A binder for this site has to cover exposed hydrophobic side chains on a set of strands while also accommodating the charged groups and glycine-rich loop around them. The target is the molybdopterin synthase sulfur carrier subunit from Actinomycetota.

Target sequence: MTVTVRYFAGARAAAGVTTESREAASLAELVGQIVDDHGERLERVLTACSFLVDGTQTRDRSLVLSPGAVVDVLPPFAGG

The starting design is a helical minibinder of 77 residues: SISENDAPGKIFILMDEAVMKYGDDEKALKKVVKKLKKKFKGKLSEKTFKRYFIRNAKALGSKKAAKIFIKLAKKLV

In silico complex, binder last:
Amino acid sequence: MTVTVRYFAGARAAAGVTTESREAASLAELVGQIVDDHGERLERVLTACSFLVDGTQTRDRSLVLSPGAVVDVLPPFAGG
Amino acid sequence: SISENDAPGKIFILMDEAVMKYGDDEKALKKVVKKLKKKFKGKLSEKTFKRYFIRNAKALGSKKAAKIFIKLAKKLV
């Protein structure tokens, strides 16, 4: 599954890129890949981030990603 | 109308993109605030829009842009 990851604010700074493409079948697989490639700073930031998958917020890391899905990595603010 | 849980994320994306494009140019950011207010008119109350906007601004990566957005939000709503 080719998916697009878009990084915002602190996640962008930690990843060093604004957007990238990844091959992942689930949100958990995607998170593992981007941590492996971008390192500890991103891993720390992601513990507090919110994820949108095609515009819908999710906390379910087992979520299956569709081909062409867009995953947005946002700072934690929607949870109050 | 839009779910309140989804609106903060959508507004944040647009705010962050504006900061990436315009930096701390207050004149440009003012236009962005007006455009976003118009975009969500009828979908969110002005009180709810202001609350989401200010909370989002505090999560931006630029303290300077955050202060500008908060100032503008207080003046516009």
């Amino acid at each position: 599954m080719t998916v697009t990851v878009r990084y915002f604010a602190g996640a962008r700074a930690a990843a060093g890129v604004t957007t990238e493409s990844r091959e992942a079948a689930s949100l958990a697989e995607l998170v593992g890949q981007i941590v492996d490639d971008h390192g500890e700073r991103l891993e720390r930031v992601l513990t507090a981030c919110s994820f949108l998958v095609d515009g819908t917020q999710t906390r379910d890391r087992s979520l299956v990603l569709s081909p062409g899905a867009v995953v947005d990595v946002l700072p934690p603010f929607a949870g109050g | 109308s839009i779910s309140e849980n989804d609106a903060p994320g959508k507004i944040f994306i647009l705010m962050d993109e504006a900061v990436m494009k315009y930096g701390d140019d207050e004149k440009a950011l003012k236009k962005v605030v007006k455009k976003l207010k118009k975009k969500f008119k009828g979908k969110l109350s002005e009180k709810t829009f202001k609350r989401y906007f200010i909370r989002n601004a505090k999560a931006l990566g630029s303290k300077k842009a955050a202060k500008i957005f908060i100032k503008l939000a207080k003046k516009l709503v």

All structures and binding outcomes here are predictions from modelling, not measurements. Target residues are marked as such, and all others belong to the binder. Each candidate is built on the best design so far, and replacements carry forward only where stated.

We begin with aspartate in place of Asn5, a loop residue that grazes target Gln57. The change seems to do nothing for predicted binding. Aspartate only brushes target Gln57 and Gly79, probably too lightly to matter, although Arg55 gains contact with target Phe77.

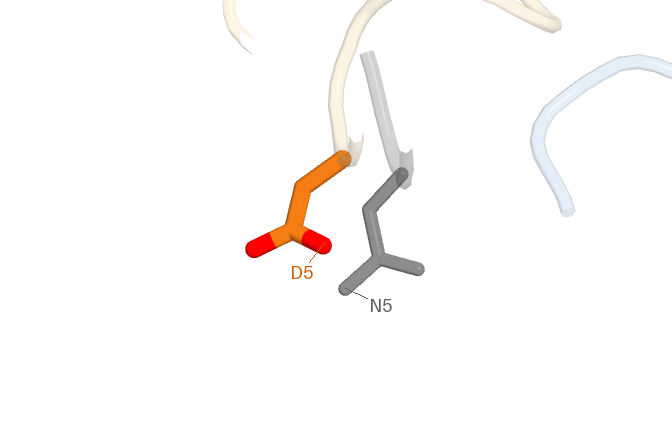
Aspartate (orange) in place of Asn5 (gray), with no target residue, blue in other close-ups, near enough to draw. These views use one predicted model apiece and draw its polar contacts as dashes; the text goes by what most predictions agree on, which may be fewer bonds.

Next comes tryptophan in place of Asp16, which lies in helix 1 against target Phe8 and forms a salt bridge with target Arg12. Compared with the best design so far, this candidate loses predicted affinity. It has no reliable placement, plausibly because a bulky neutral ring cannot maintain the charge pair.

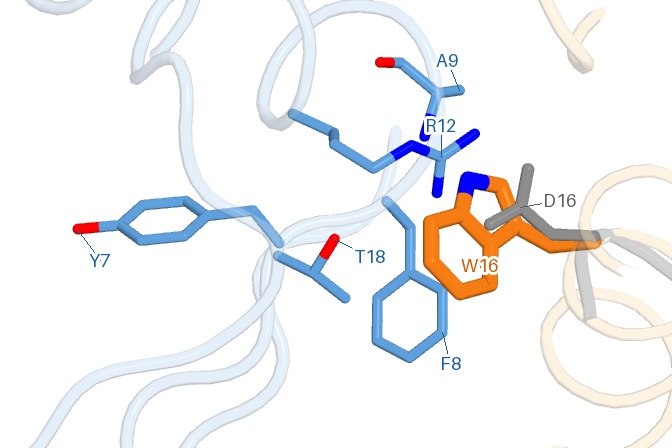
Tryptophan in place of Asp16, overlaid on the earlier pose near target Phe8 and Arg12.

Now take two helix 1 replacements: leucine in place of Pro8, which skims target Phe77, and threonine in place of Met20, which rests on target Arg12. The prediction puts the pair about level with the best design so far. Leucine meets target Phe77 and Arg55 hydrogen-bonds to the backbone of target Ala78, but threonine makes no lasting contact. Gains and losses may cancel.

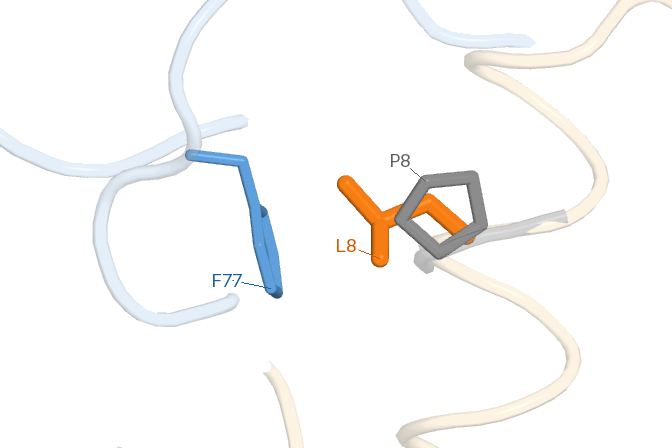
Leucine in place of Pro8, beside target Phe77.

Consider arginine in place of Ile13, which sits in helix 1 against target Phe8 and Asp72. This variant is expected to bind worse. Its position is uncertain; a long charged chain probably suits this partly hydrophobic spot poorly, despite the nearby acid.

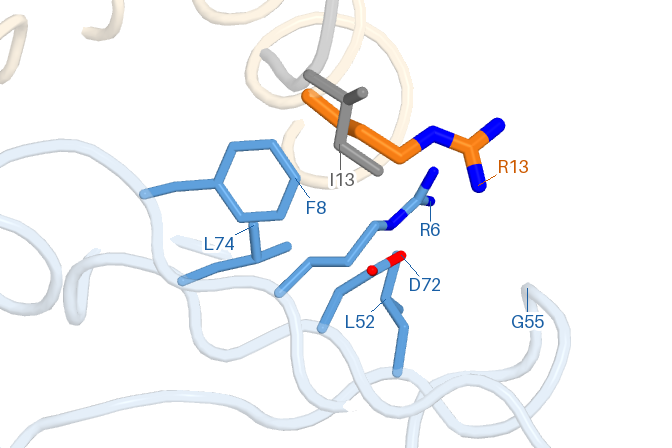
Arginine in place of Ile13, near target Arg6, Phe8 and Asp72.

Another candidate combines tyrosine in place of Lys10, a helix 1 residue that just reaches target Gly55, with asparagine in place of Ile13. Per the model, the pair probably impairs recognition severely. No dependable arrangement emerges. Lost hydrophobic packing at position 13 could explain this, but tyrosine may share the blame.

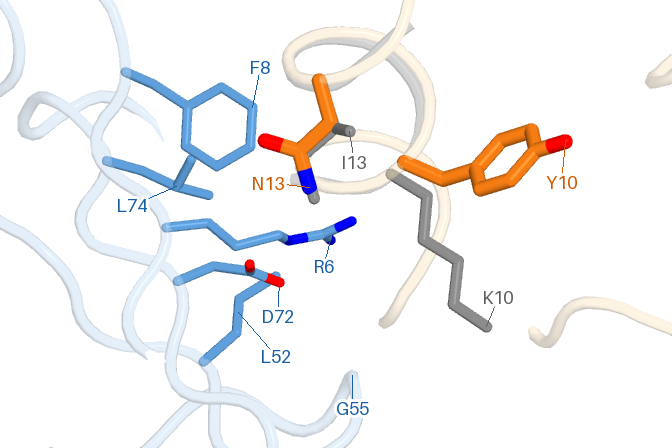
Tyrosine in place of Lys10 and asparagine in place of Ile13, overlaid on the earlier pose near target Phe8, Gly55 and Asp72.

Further along helix 1, we have glutamine in place of Glu17, which lightly touches target Arg6. The change seems to help predicted binding greatly, and it is kept. Glutamine only grazes target Arg6 and Phe8, but Pro8 now meets target Gly79, and Asp16 touches target Ala9 and hydrogen-bonds to its backbone. Ala59 leaves target Pro75. Removing a negative charge beside Asp16 may let the helix seat better.

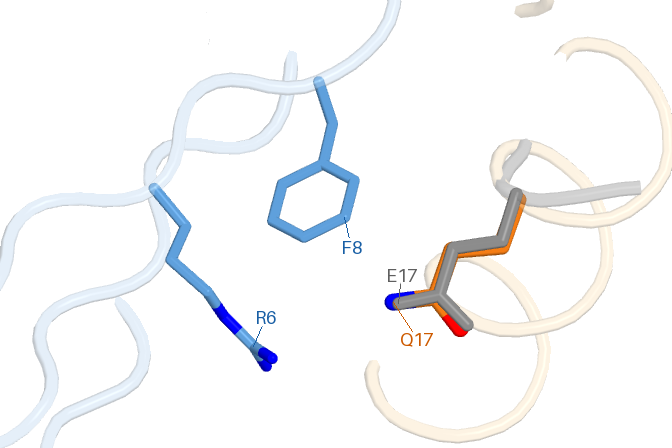
Glutamine in place of Glu17, beside target Arg6 and Phe8.

Now put tyrosine in place of Asp16, which engages target Phe8, Ala9 and Arg12. Relative to the best design so far, predicted affinity falls sharply. The model cannot place the binder with confidence, presumably because tyrosine cannot reproduce aspartate's short-range polar contacts.

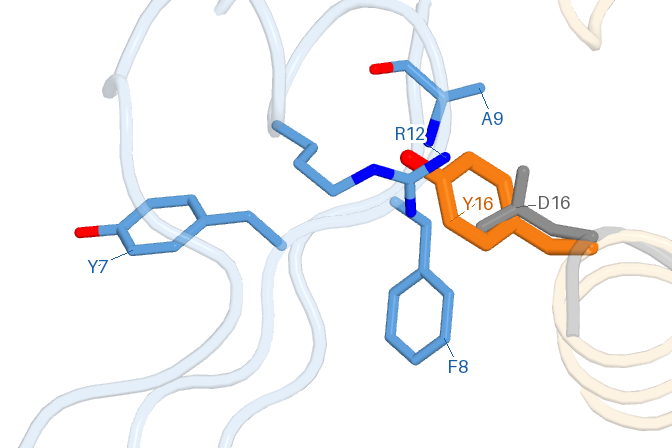
Tyrosine in place of Asp16, overlaid on the earlier pose near target Phe8, Ala9 and Arg12.

Leucine in place of Pro8 returns alone, with the proline now resting on target Gly79. The calculation places it below the best design so far. Leucine reaches target Phe77 and Ala59 regains target Pro75, but Asp16 loses target Ala9 and Arg55 loses target Gly80. In this background, the new packing apparently costs more than it brings.

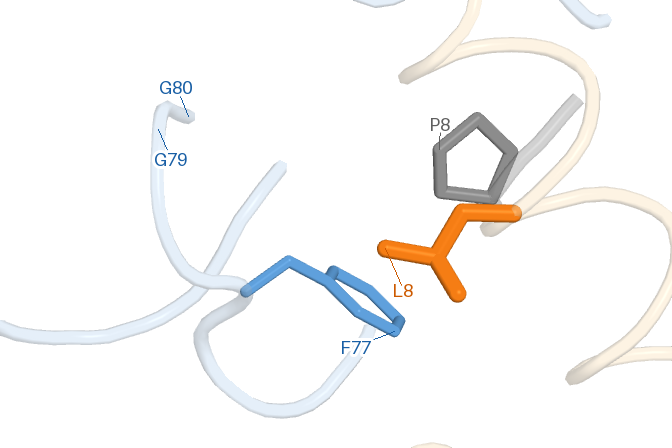
Leucine in place of Pro8, near target Phe77, Gly79 and Gly80.

Early in helix 1, take phenylalanine in place of Asp6, which hydrogen-bonds to the backbone of target Gln57. The variant is predicted to bind worse. The ring lies on target Thr56 and Ala59 shifts from target Ala78 to Pro75, while Asp16 loses packing on target Ala9. Both the original hydrogen bond and one from Asn56 to target Gly79 disappear, which likely outweighs the new packing.

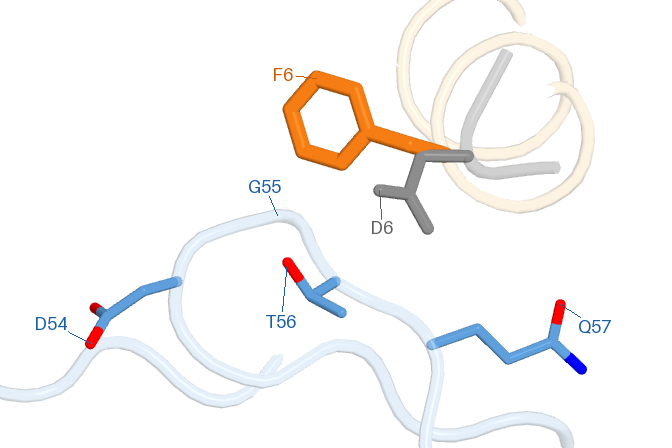
Phenylalanine in place of Asp6, near target Thr56 and Gln57.

The next candidate has glutamine in place of Pro8 and leucine in place of Ile13, altering residues that touch target Gly79, Phe8 and Asp72. According to the model, recognition probably suffers badly. No trustworthy structure results. Leucine keeps the hydrophobicity, so shape may matter at position 13, though glutamine could equally be responsible.

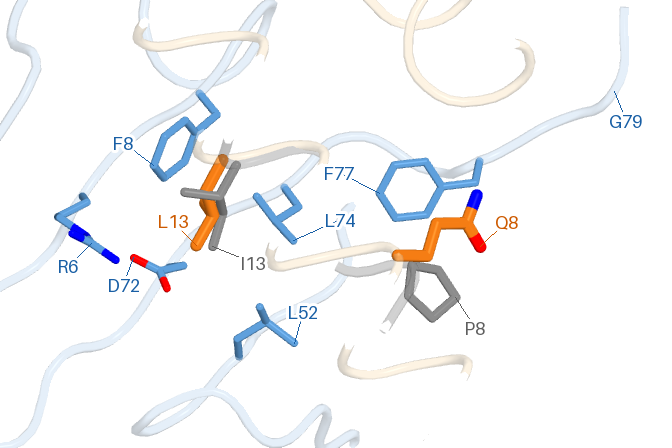
Glutamine in place of Pro8 and leucine in place of Ile13, near target Phe8, Asp72 and Gly79.

Consider leucine in place of Met20, on target Arg12, with proline in place of Arg55, a helix 3 residue that touches target Gly80 and hydrogen-bonds to the backbone of target Phe77. The pair seems to hurt predicted binding. Leucine keeps its partner, proline has none, and the binder shifts. Gln17 gains target Phe8 and Tyr52 gains target Pro75, while Asp6, Pro8 and Phe12 each lose a contact. Proline may distort the helix, but its effect is not isolated.

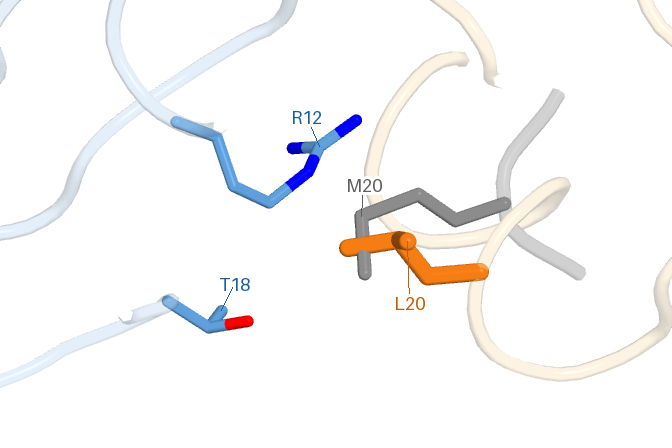
Leucine in place of Met20, beside target Arg12 and Thr18.

Next is valine in place of Gly9, in helix 1 and barely within reach of target Leu52, Leu74 and Gly79. Against the best design so far, computed affinity drops. Valine meets target Leu52 and Met20 gains target Thr18, but Asp6, Phe12 and Ile13 lose target Gln57, Ala9 and Asp72, respectively. Branching so near the backbone may nudge the helix aside.

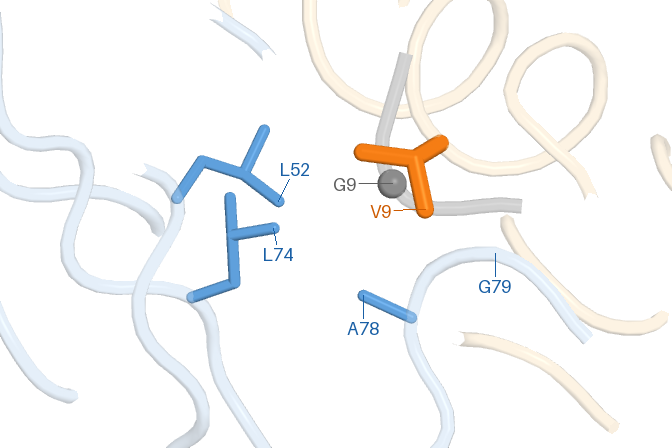
Valine in place of Gly9, near target Leu52 and Leu74.

Now combine glutamine in place of Lys10, near target Gly55, with lysine in place of Asp16, the partner of target Arg12. Modelling ranks this candidate far below the best design so far. It finds no convincing fit. Repulsion between lysine and the target arginine is a reasonable, unseparated cause.

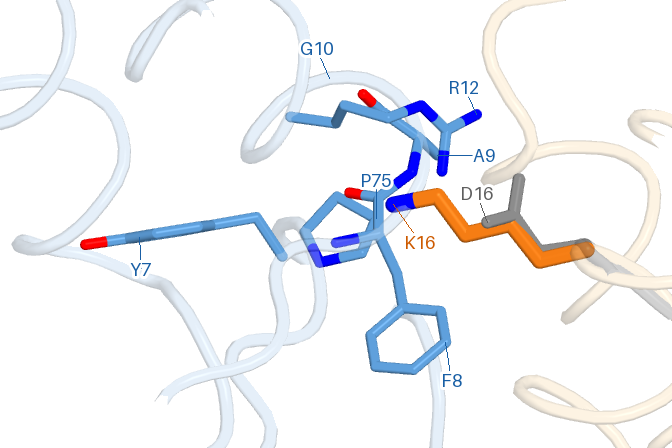
Lysine in place of Asp16, overlaid on the earlier pose near target Phe8, Ala9 and Arg12.

We return to the glycine facing target Leu52, with tyrosine in place of Gly9. This variant is predicted to bind better and is carried forward. Tyrosine lies against target Leu52, Gln57, Leu74, Ala78 and Gly79, while Gln17 gains target Phe8 and Met20 gains target Thr18. Unlike valine, the flat ring appears able to span the space between strands and terminal loop.

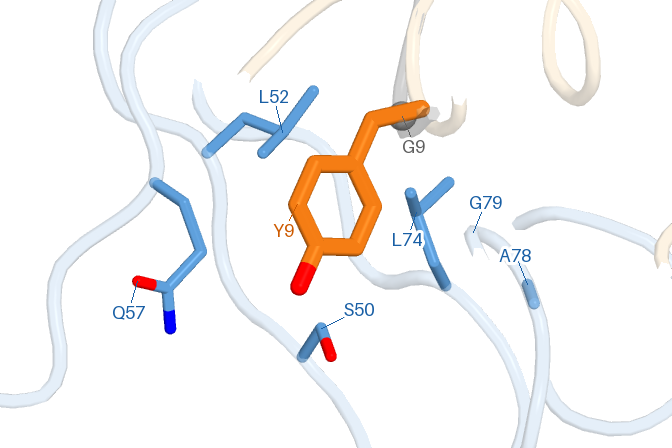
Tyrosine in place of Gly9, among target Leu52, Gln57, Leu74, Ala78 and Gly79.

Take isoleucine in place of Lys10, which skims target Gly55, together with valine in place of Phe53, a helix 3 residue without stable target contact. Per the model, the pair probably enhances recognition, and both are kept. Isoleucine settles onto target Gly55 and Tyr9 adds target Ser50, while valine stays off the interface. Nonpolar packing on the glycine may help, but neither replacement can be credited alone.

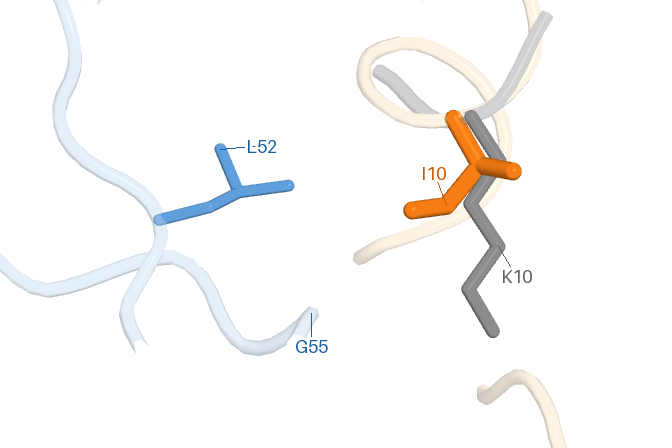
Isoleucine in place of Lys10, beside target Leu52 and Gly55.

In helix 2 comes isoleucine in place of Leu36, which has no regular target partner. The change seems to leave predicted binding about the same. Isoleucine has no partner either, so this conservative swap probably goes unfelt at the interface.

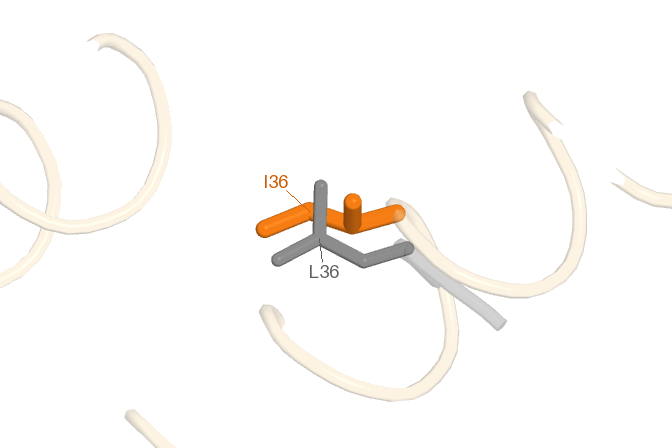
Isoleucine in place of Leu36, with no target residue close enough to show.

Consider glutamate in place of Asp6, still bonded to the backbone of target Gln57. Compared with the best design so far, this binder shows lower predicted affinity. Glutamate merely brushes target Gly55 and Thr56, and Tyr9, Phe12 and Ile13 each lose a contact. Since charge is conserved, the hydrogen bond likely depends on side-chain length.

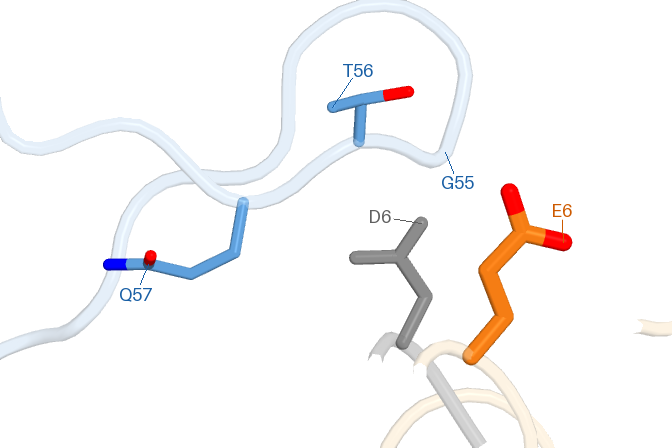
Glutamate in place of Asp6, near target Gly55, Thr56 and Gln57.

Next is glycine in place of Asp16, at the contact with target Phe8, Ala9 and Arg12. The prediction sets it far below the best design so far. The binding geometry is unresolved. Small and large replacements alike fare poorly here, suggesting that the carboxylate itself matters.

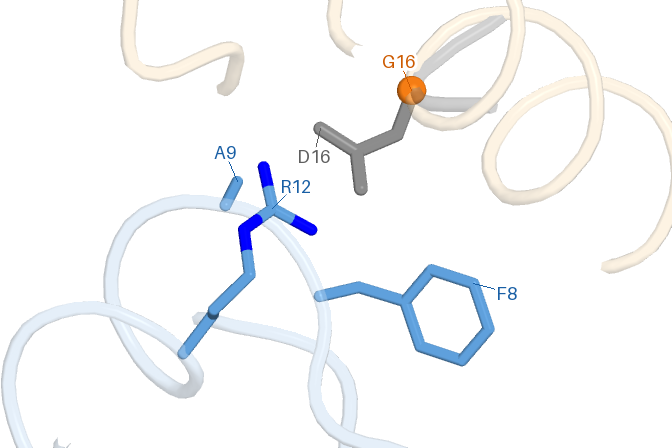
Glycine in place of Asp16, overlaid on the earlier pose near target Phe8, Ala9 and Arg12.

In helix 3, take asparagine in place of Tyr52, which makes no persistent target contact. The variant is expected to bind better and is kept. Asparagine makes none either, so the contacts do not explain the gain.

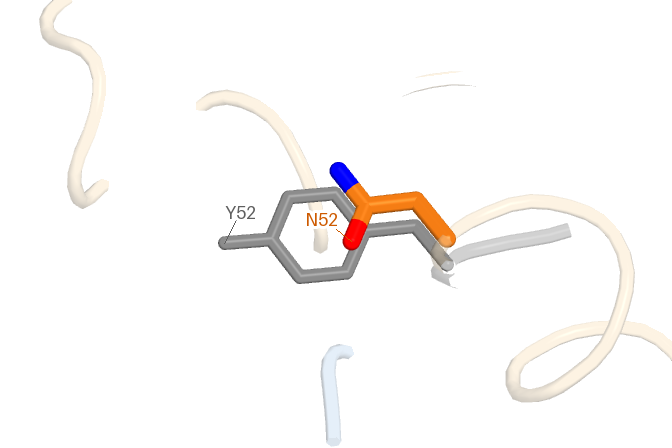
Asparagine in place of Tyr52, with no target residue near enough to draw.

The best design overall, predicted to bind far better than the start, carries Tyr9, Ile10, Gln17, Asn52 and Val53: SISENDAPYIIFILMDQAVMKYGDDEKALKKVVKKLKKKFKGKLSEKTFKRNVIRNAKALGSKKAAKIFIKLAKKLV

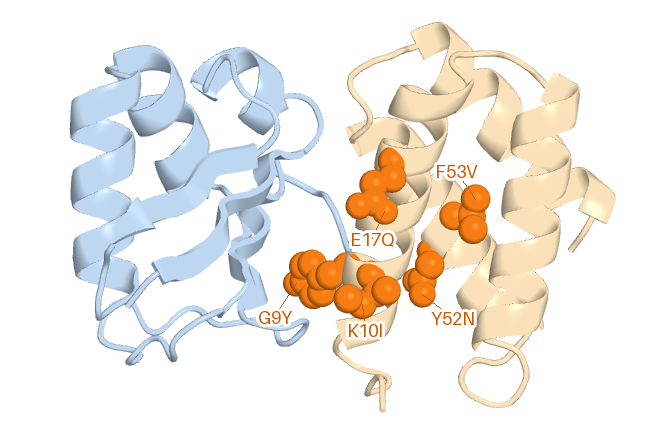
The final complex, with the target pale blue, the binder pale orange and side chains changed from the start as orange spheres.

The predictions favor an interface carried by helix 1, with an aspartate toward each end: Asp6 for the backbone of target Gln57, and Asp16 for target Arg12 and the backbone of target Ala9. Between them they favor close packing, with Pro8 on target Gly79, an aromatic Tyr9 across target Leu52 and Leu74, Phe12 on target Leu74 and Pro75, and a hydrophobic Ile13 on target Phe8. Neutral glutamine is preferred to glutamate at position 17. Met20 covers target Arg12, while Arg55, Asn56 and Ala59 hold the target's terminal loop. Ile10 and Val53 are supported only as a pair, and Asn52 without a clear reason.

The predictions disfavor giving up either aspartate, even for glutamate at position 6, as well as arginine at 13, valine at 9 and, once Gln17 is present, leucine at 8. Proline at 55 is also suspect, though it appears only alongside another replacement.